# Nanobody mutants against a DUF559 domain-containing protein

Target, from Betaproteobacteria: MQRISPQSRNFSRQLRSKMTDAESHLWRRLRGRQIDGLKFRRQHPVGKFILDFACIEVKLAIEVHGGQHGELLTSDRTRTEWLEQQGWKILRFWNNEVLQNTGDVVEQIHRTITVSLNLNTPSP

Starting nanobody, numbered sequentially: QVQLVESGGGLVQAGGSLKVSCAASGRTSSILATAWFRQAPGKEREFVSGIIWNGVTKYADSVKGRFTISRDNTKNTVSLQMDSLKPEDTAVYYCAAYTIDGGMGSRYEIYEYWGQGTQVTVSS

All structures and binding outcomes are computational predictions, and none has been measured.

## Gly50→Leu and Trp53→Ser

In the binder's CDR2, Gly50 grazes target Leu119, while Trp53 hydrogen-bonds to the backbone of target Val58 and Lys59 and packs against Val58, Lys89 and Thr112. Mutating both greatly loosens the predicted grip. No reliable pose emerges, perhaps because serine cannot replace the broad indole ring, although Leu50 may also contribute.

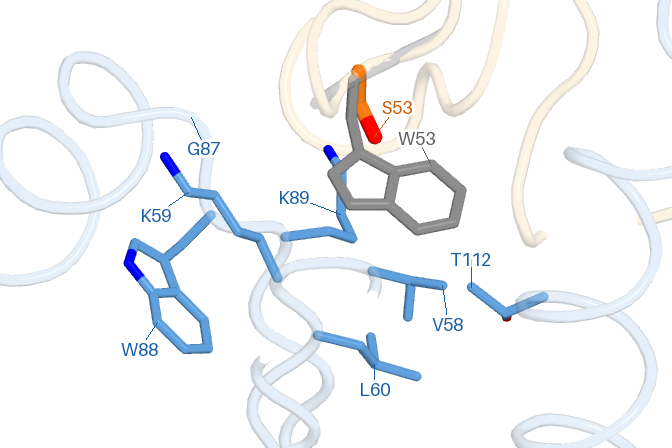
Trp53→Ser near target Val58, Lys59 and Lys89, with the old side chain gray, the new orange and target residues blue. Throughout, dashed lines are the polar contacts of just the one model drawn; the discussion ignores those that don't recur across predictions.

## Gly50→Val and Asn54→Leu

Binder Gly50 skims target Leu119, and CDR2 Asn54 hydrogen-bonds to the target's Val58 backbone. On this prediction, the mutations would make binding much weaker. The placement is uncertain; valine may crowd its surroundings, and leucine has no polar side chain.

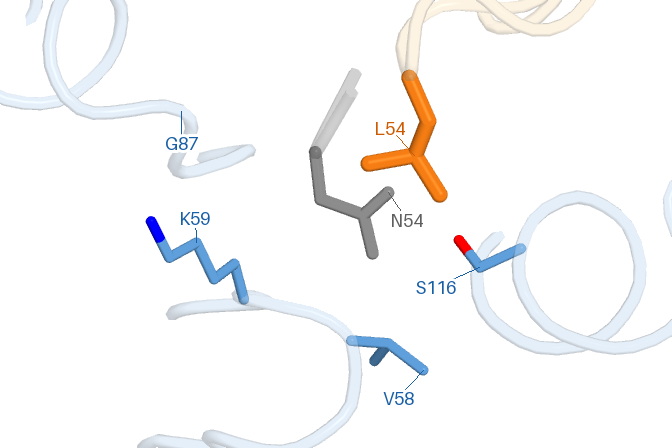
Asn54→Leu near target Val58 and Lys59.

## Ile52→Lys and Arg107→Gln

CDR2 Ile52 rests against target Ser116 and Leu119; CDR3 Arg107 has no consistent contact. The pair is strongly unfavorable for predicted binding. No dependable complex forms, possibly because lysine brings charge into a packed site.

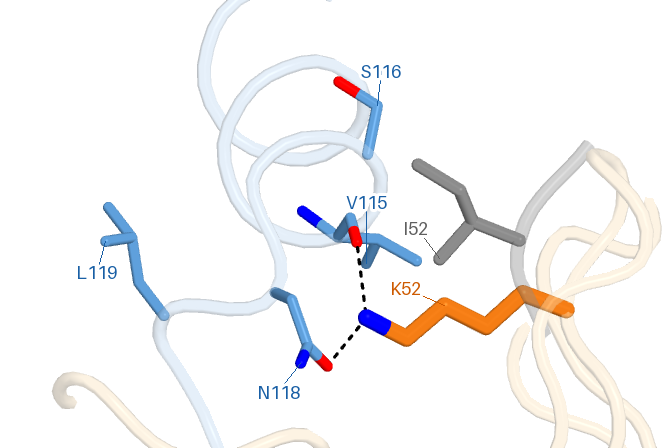
Ile52→Lys near target Ser116 and Leu119.

## Val56→Ile and Tyr108→Trp

CDR2 Val56 brushes target Leu119, and CDR3 Tyr108 has no lasting contact. Relative to the parent sequence, computed binding improves, and both mutations are carried forward. Neither larger side chain touches the target consistently, so the contacts leave the gain unexplained.

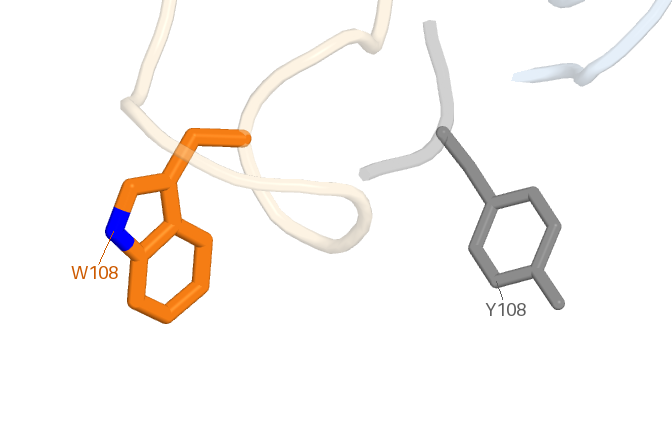
Tyr108→Trp, with no target residue close enough to draw.

## Ile100→Ala and Glu109→Leu

In CDR3, Ile100 packs against target Leu91 and Gln108, and Glu109 just reaches target Arg111. The mutant represents a large predicted loss for binding. Its pose is unresolved; reduced nonpolar packing or removal of a negative charge near the arginine could be responsible.

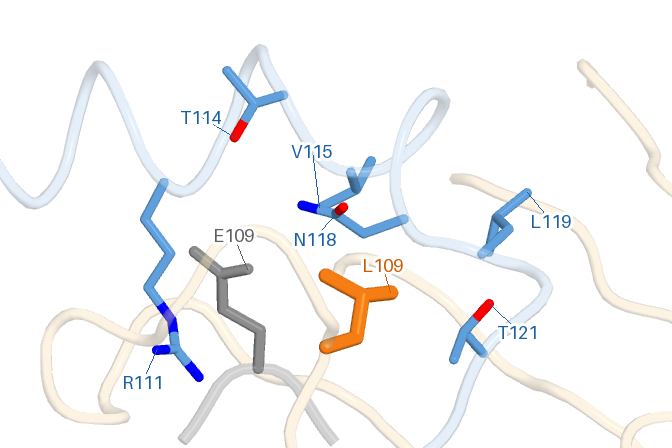
Glu109→Leu near target Arg111 and Val115.

## Ile52→Asn and Lys58→His

Both original CDR2 residues lean on target Leu119, and Ile52 also meets Ser116. Replacing them loosens the modelled grip sharply. No credible pose remains, perhaps because the new side chains offer the leucine less aliphatic surface.

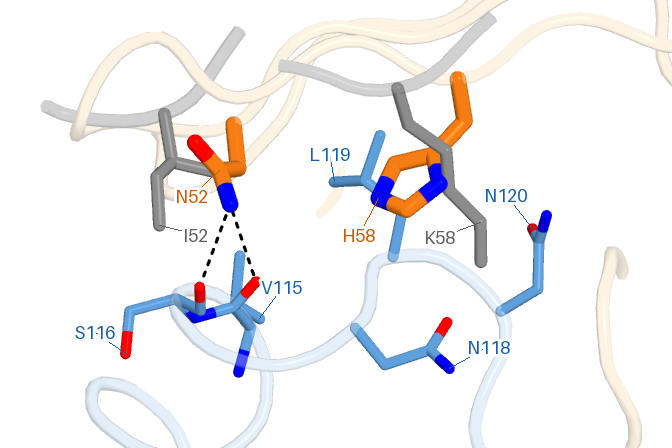
Ile52→Asn and Lys58→His near target Ser116 and Leu119.

## Met104→Pro

CDR3 Met104 makes no stable target contact in the parent sequence. Proline is predicted to make binding far weaker. It also lacks stable contacts, although binder Tyr98 gains packing and binder Glu112 a salt bridge with target Arg111. These additions do not explain the decline; proline may restrict the loop unhelpfully in this setting.

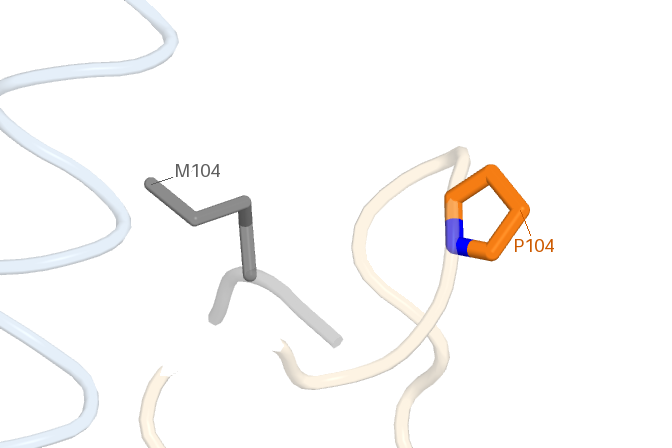
Met104→Pro, with no target residue within drawing range.

## Gly50→Asn and Asn54→Leu

Binder Gly50 lightly touches target Leu119, while Asn54 packs against target Val58 and hydrogen-bonds to its backbone. The combination is highly unfavorable for computed binding, leaving no trustworthy pose. Position 50 may lack room for any side chain, but Leu54 could equally be responsible.

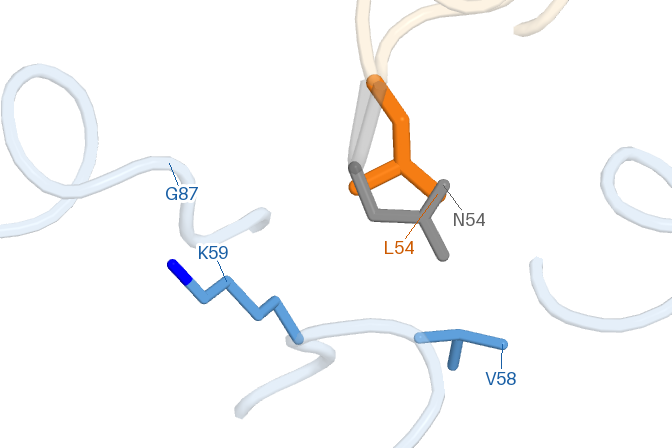
Asn54→Leu beside target Val58, Lys59 and Gly87.

## Trp53→Gln and Gly103→Glu

Binder Trp53 keeps its backbone hydrogen bonds and packs against target Val58, Lys89, Thr112 and Val115; CDR3 Gly103 has no persistent contact. Against the parent sequence, predicted binding deteriorates severely, without a settled pose. Glutamine can donate hydrogen bonds but probably cannot reproduce the ring's packing, and losing glycine's flexibility may add a cost.

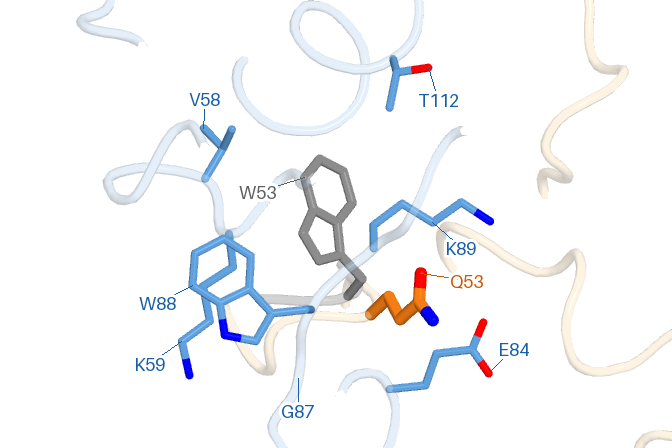
Trp53→Gln near target Val58, Lys89 and Thr112.

## Leu32→Ile and Ile52→Glu

CDR1 Leu32 lies against target Lys89, Thr112 and Val115, and binder Ile52 against Ser116 and Leu119. The prediction counts this pair as a major loss for binding. Docking is unreliable, plausibly because of a partly buried carboxylate or the altered branching at position 32.

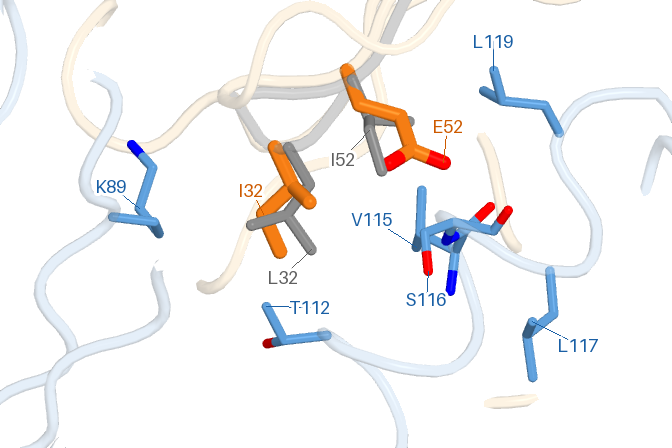
Leu32→Ile and Ile52→Glu near target Lys89, Val115 and Leu119.

## Thr28→Gln and Leu32→Phe

In CDR1, Thr28 has no regular contact, whereas Leu32 meets target Lys89, Thr112 and Val115. With both altered, the expected grip is much looser. No convincing pose appears; phenylalanine may be too bulky, though its effect is not isolated.

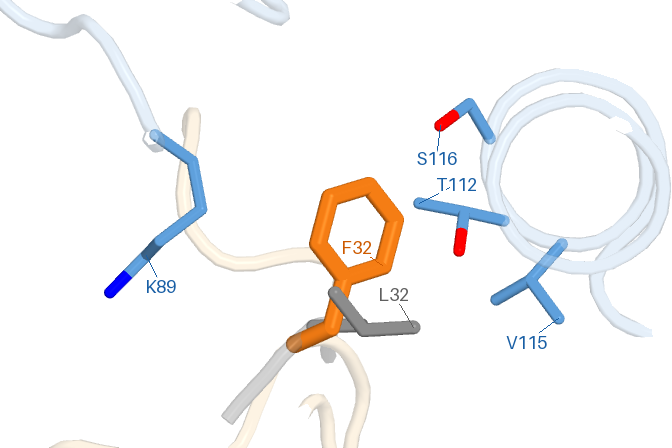
Leu32→Phe near target Lys89, Thr112 and Val115.

## Ala33→Asp and Met104→Pro

CDR1 Ala33 packs against target Leu119, and binder Met104 has no sustained contact. On this prediction, the pair would make binding stronger, and it enters the parent sequence.

The pose shifts. Asp33 packs against target Ser116, while Pro104 lies against target Arg92, Phe93 and Trp94, forming a backbone hydrogen bond to Trp94. Binder Arg107 gains a salt bridge with target Asp104, and binder Asn54 adds a hydrogen bond to the target's Glu57 backbone and packing against Lys59. Since proline alone fares poorly, Asp33 may enable a pose in which the proline ring finds aromatic partners. Asp33 alone is untested.

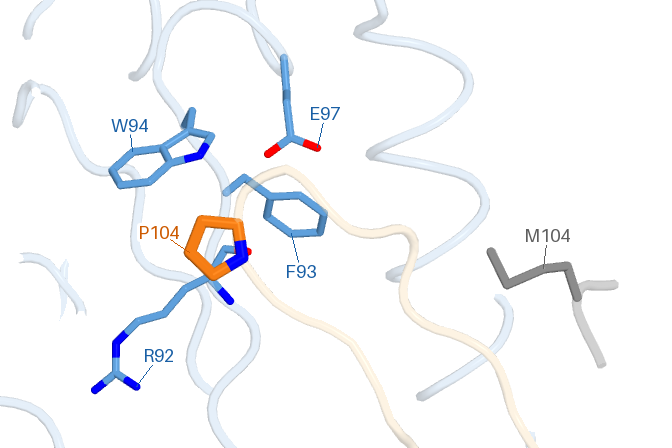
Met104→Pro near target Arg92, Phe93 and Trp94.

## Glu109→Leu and Ile110→Ser

CDR3 Glu109 now forms a salt bridge with target Arg111, and Ile110 packs against Arg111 and Val115. These mutations are very unfavorable for modelled binding. No firm pose survives, probably reflecting the removal of both charge pairing and nonpolar cover.

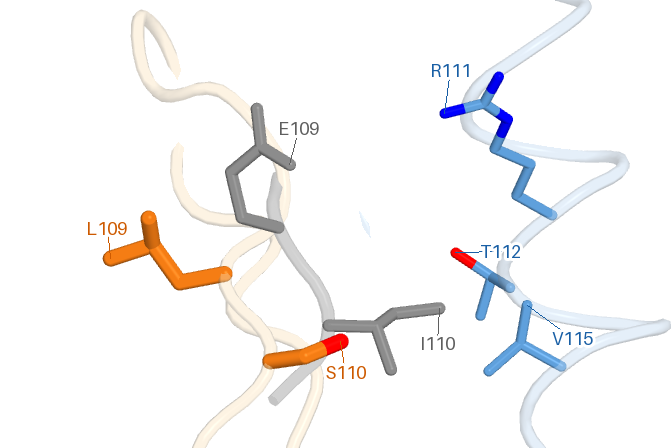
Glu109→Leu and Ile110→Ser near target Arg111 and Val115.

## Asn54→Ser

Binder Asn54 hydrogen-bonds to the backbone of target Glu57 and Val58 and packs against Val58 and Lys59. With serine, predicted binding improves over the parent sequence, and the mutation is retained. Ser54 keeps only the Lys59 packing; binder Ser29 also loses its backbone hydrogen bond to target Lys89, and Leu32 its contact with target Thr112. These losses do not account for the gain, though a smaller residue may fit more easily.

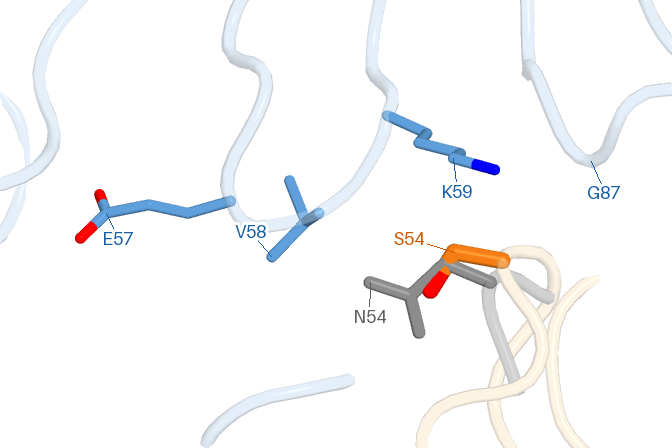
Asn54→Ser near target Glu57, Val58 and Lys59.

## Leu32→Lys and Ile52→Leu

Binder Leu32 packs against target Lys89, and Ile52 against target Val58 and Ser116. The mutant is a heavy loss for computed binding and has no well-defined pose. Lys32 may repel target Lys89, and position 52 may need isoleucine's particular shape.

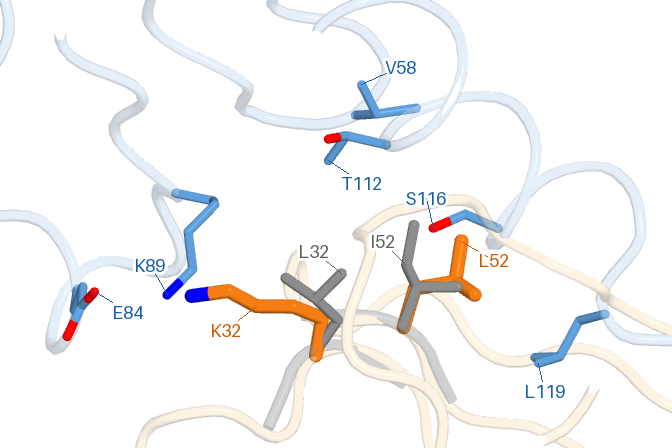
Leu32→Lys and Ile52→Leu near target Val58, Lys89 and Ser116.

## Final design and target preferences

The best design carries Ala33→Asp, Asn54→Ser, Val56→Ile, Met104→Pro and Tyr108→Trp. It has a confidently modelled interface and far better predicted binding than the start.

Final sequence: QVQLVESGGGLVQAGGSLKVSCAASGRTSSILDTAWFRQAPGKEREFVSGIIWSGITKYADSVKGRFTISRDNTKNTVSLQMDSLKPEDTAVYYCAAYTIDGGPGSRWEIYEYWGQGTQVTVSS

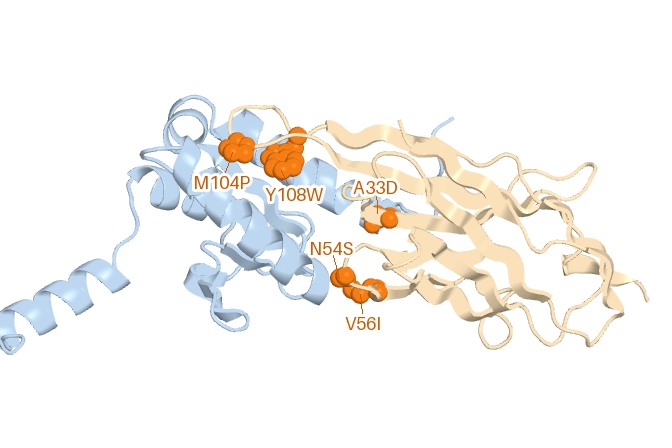
The final complex, with the target pale blue, the binder pale orange and mutated side chains as orange spheres.

The predictions favor nonpolar cover of the target's helix around Thr112, Val115 and Ser116 and of nearby Leu119, supplied by binder Ile52, Trp53, Tyr98, Ile100 and Ile110, with Leu32 against target Lys89. They also favor rings along the target's strand: binder Trp108 now packs against Leu91 and Phe93, and Pro104 against Arg92 through Trp94. Proline is favored only alongside Asp33, which hydrogen-bonds to target Ser116 in the final model.

Complementary charges complete the interface, with binder Glu109 pairing with target Arg111, and binder Arg107 with target Asp104 and Glu107. Small, polar serine suits binder position 54.

The predictions discourage enlarging binder Gly50, shrinking Trp53, replacing Leu32 or Ile52, and removing Glu109's charge. Each of these warnings rests on double mutants, so the individual costs remain uncertain.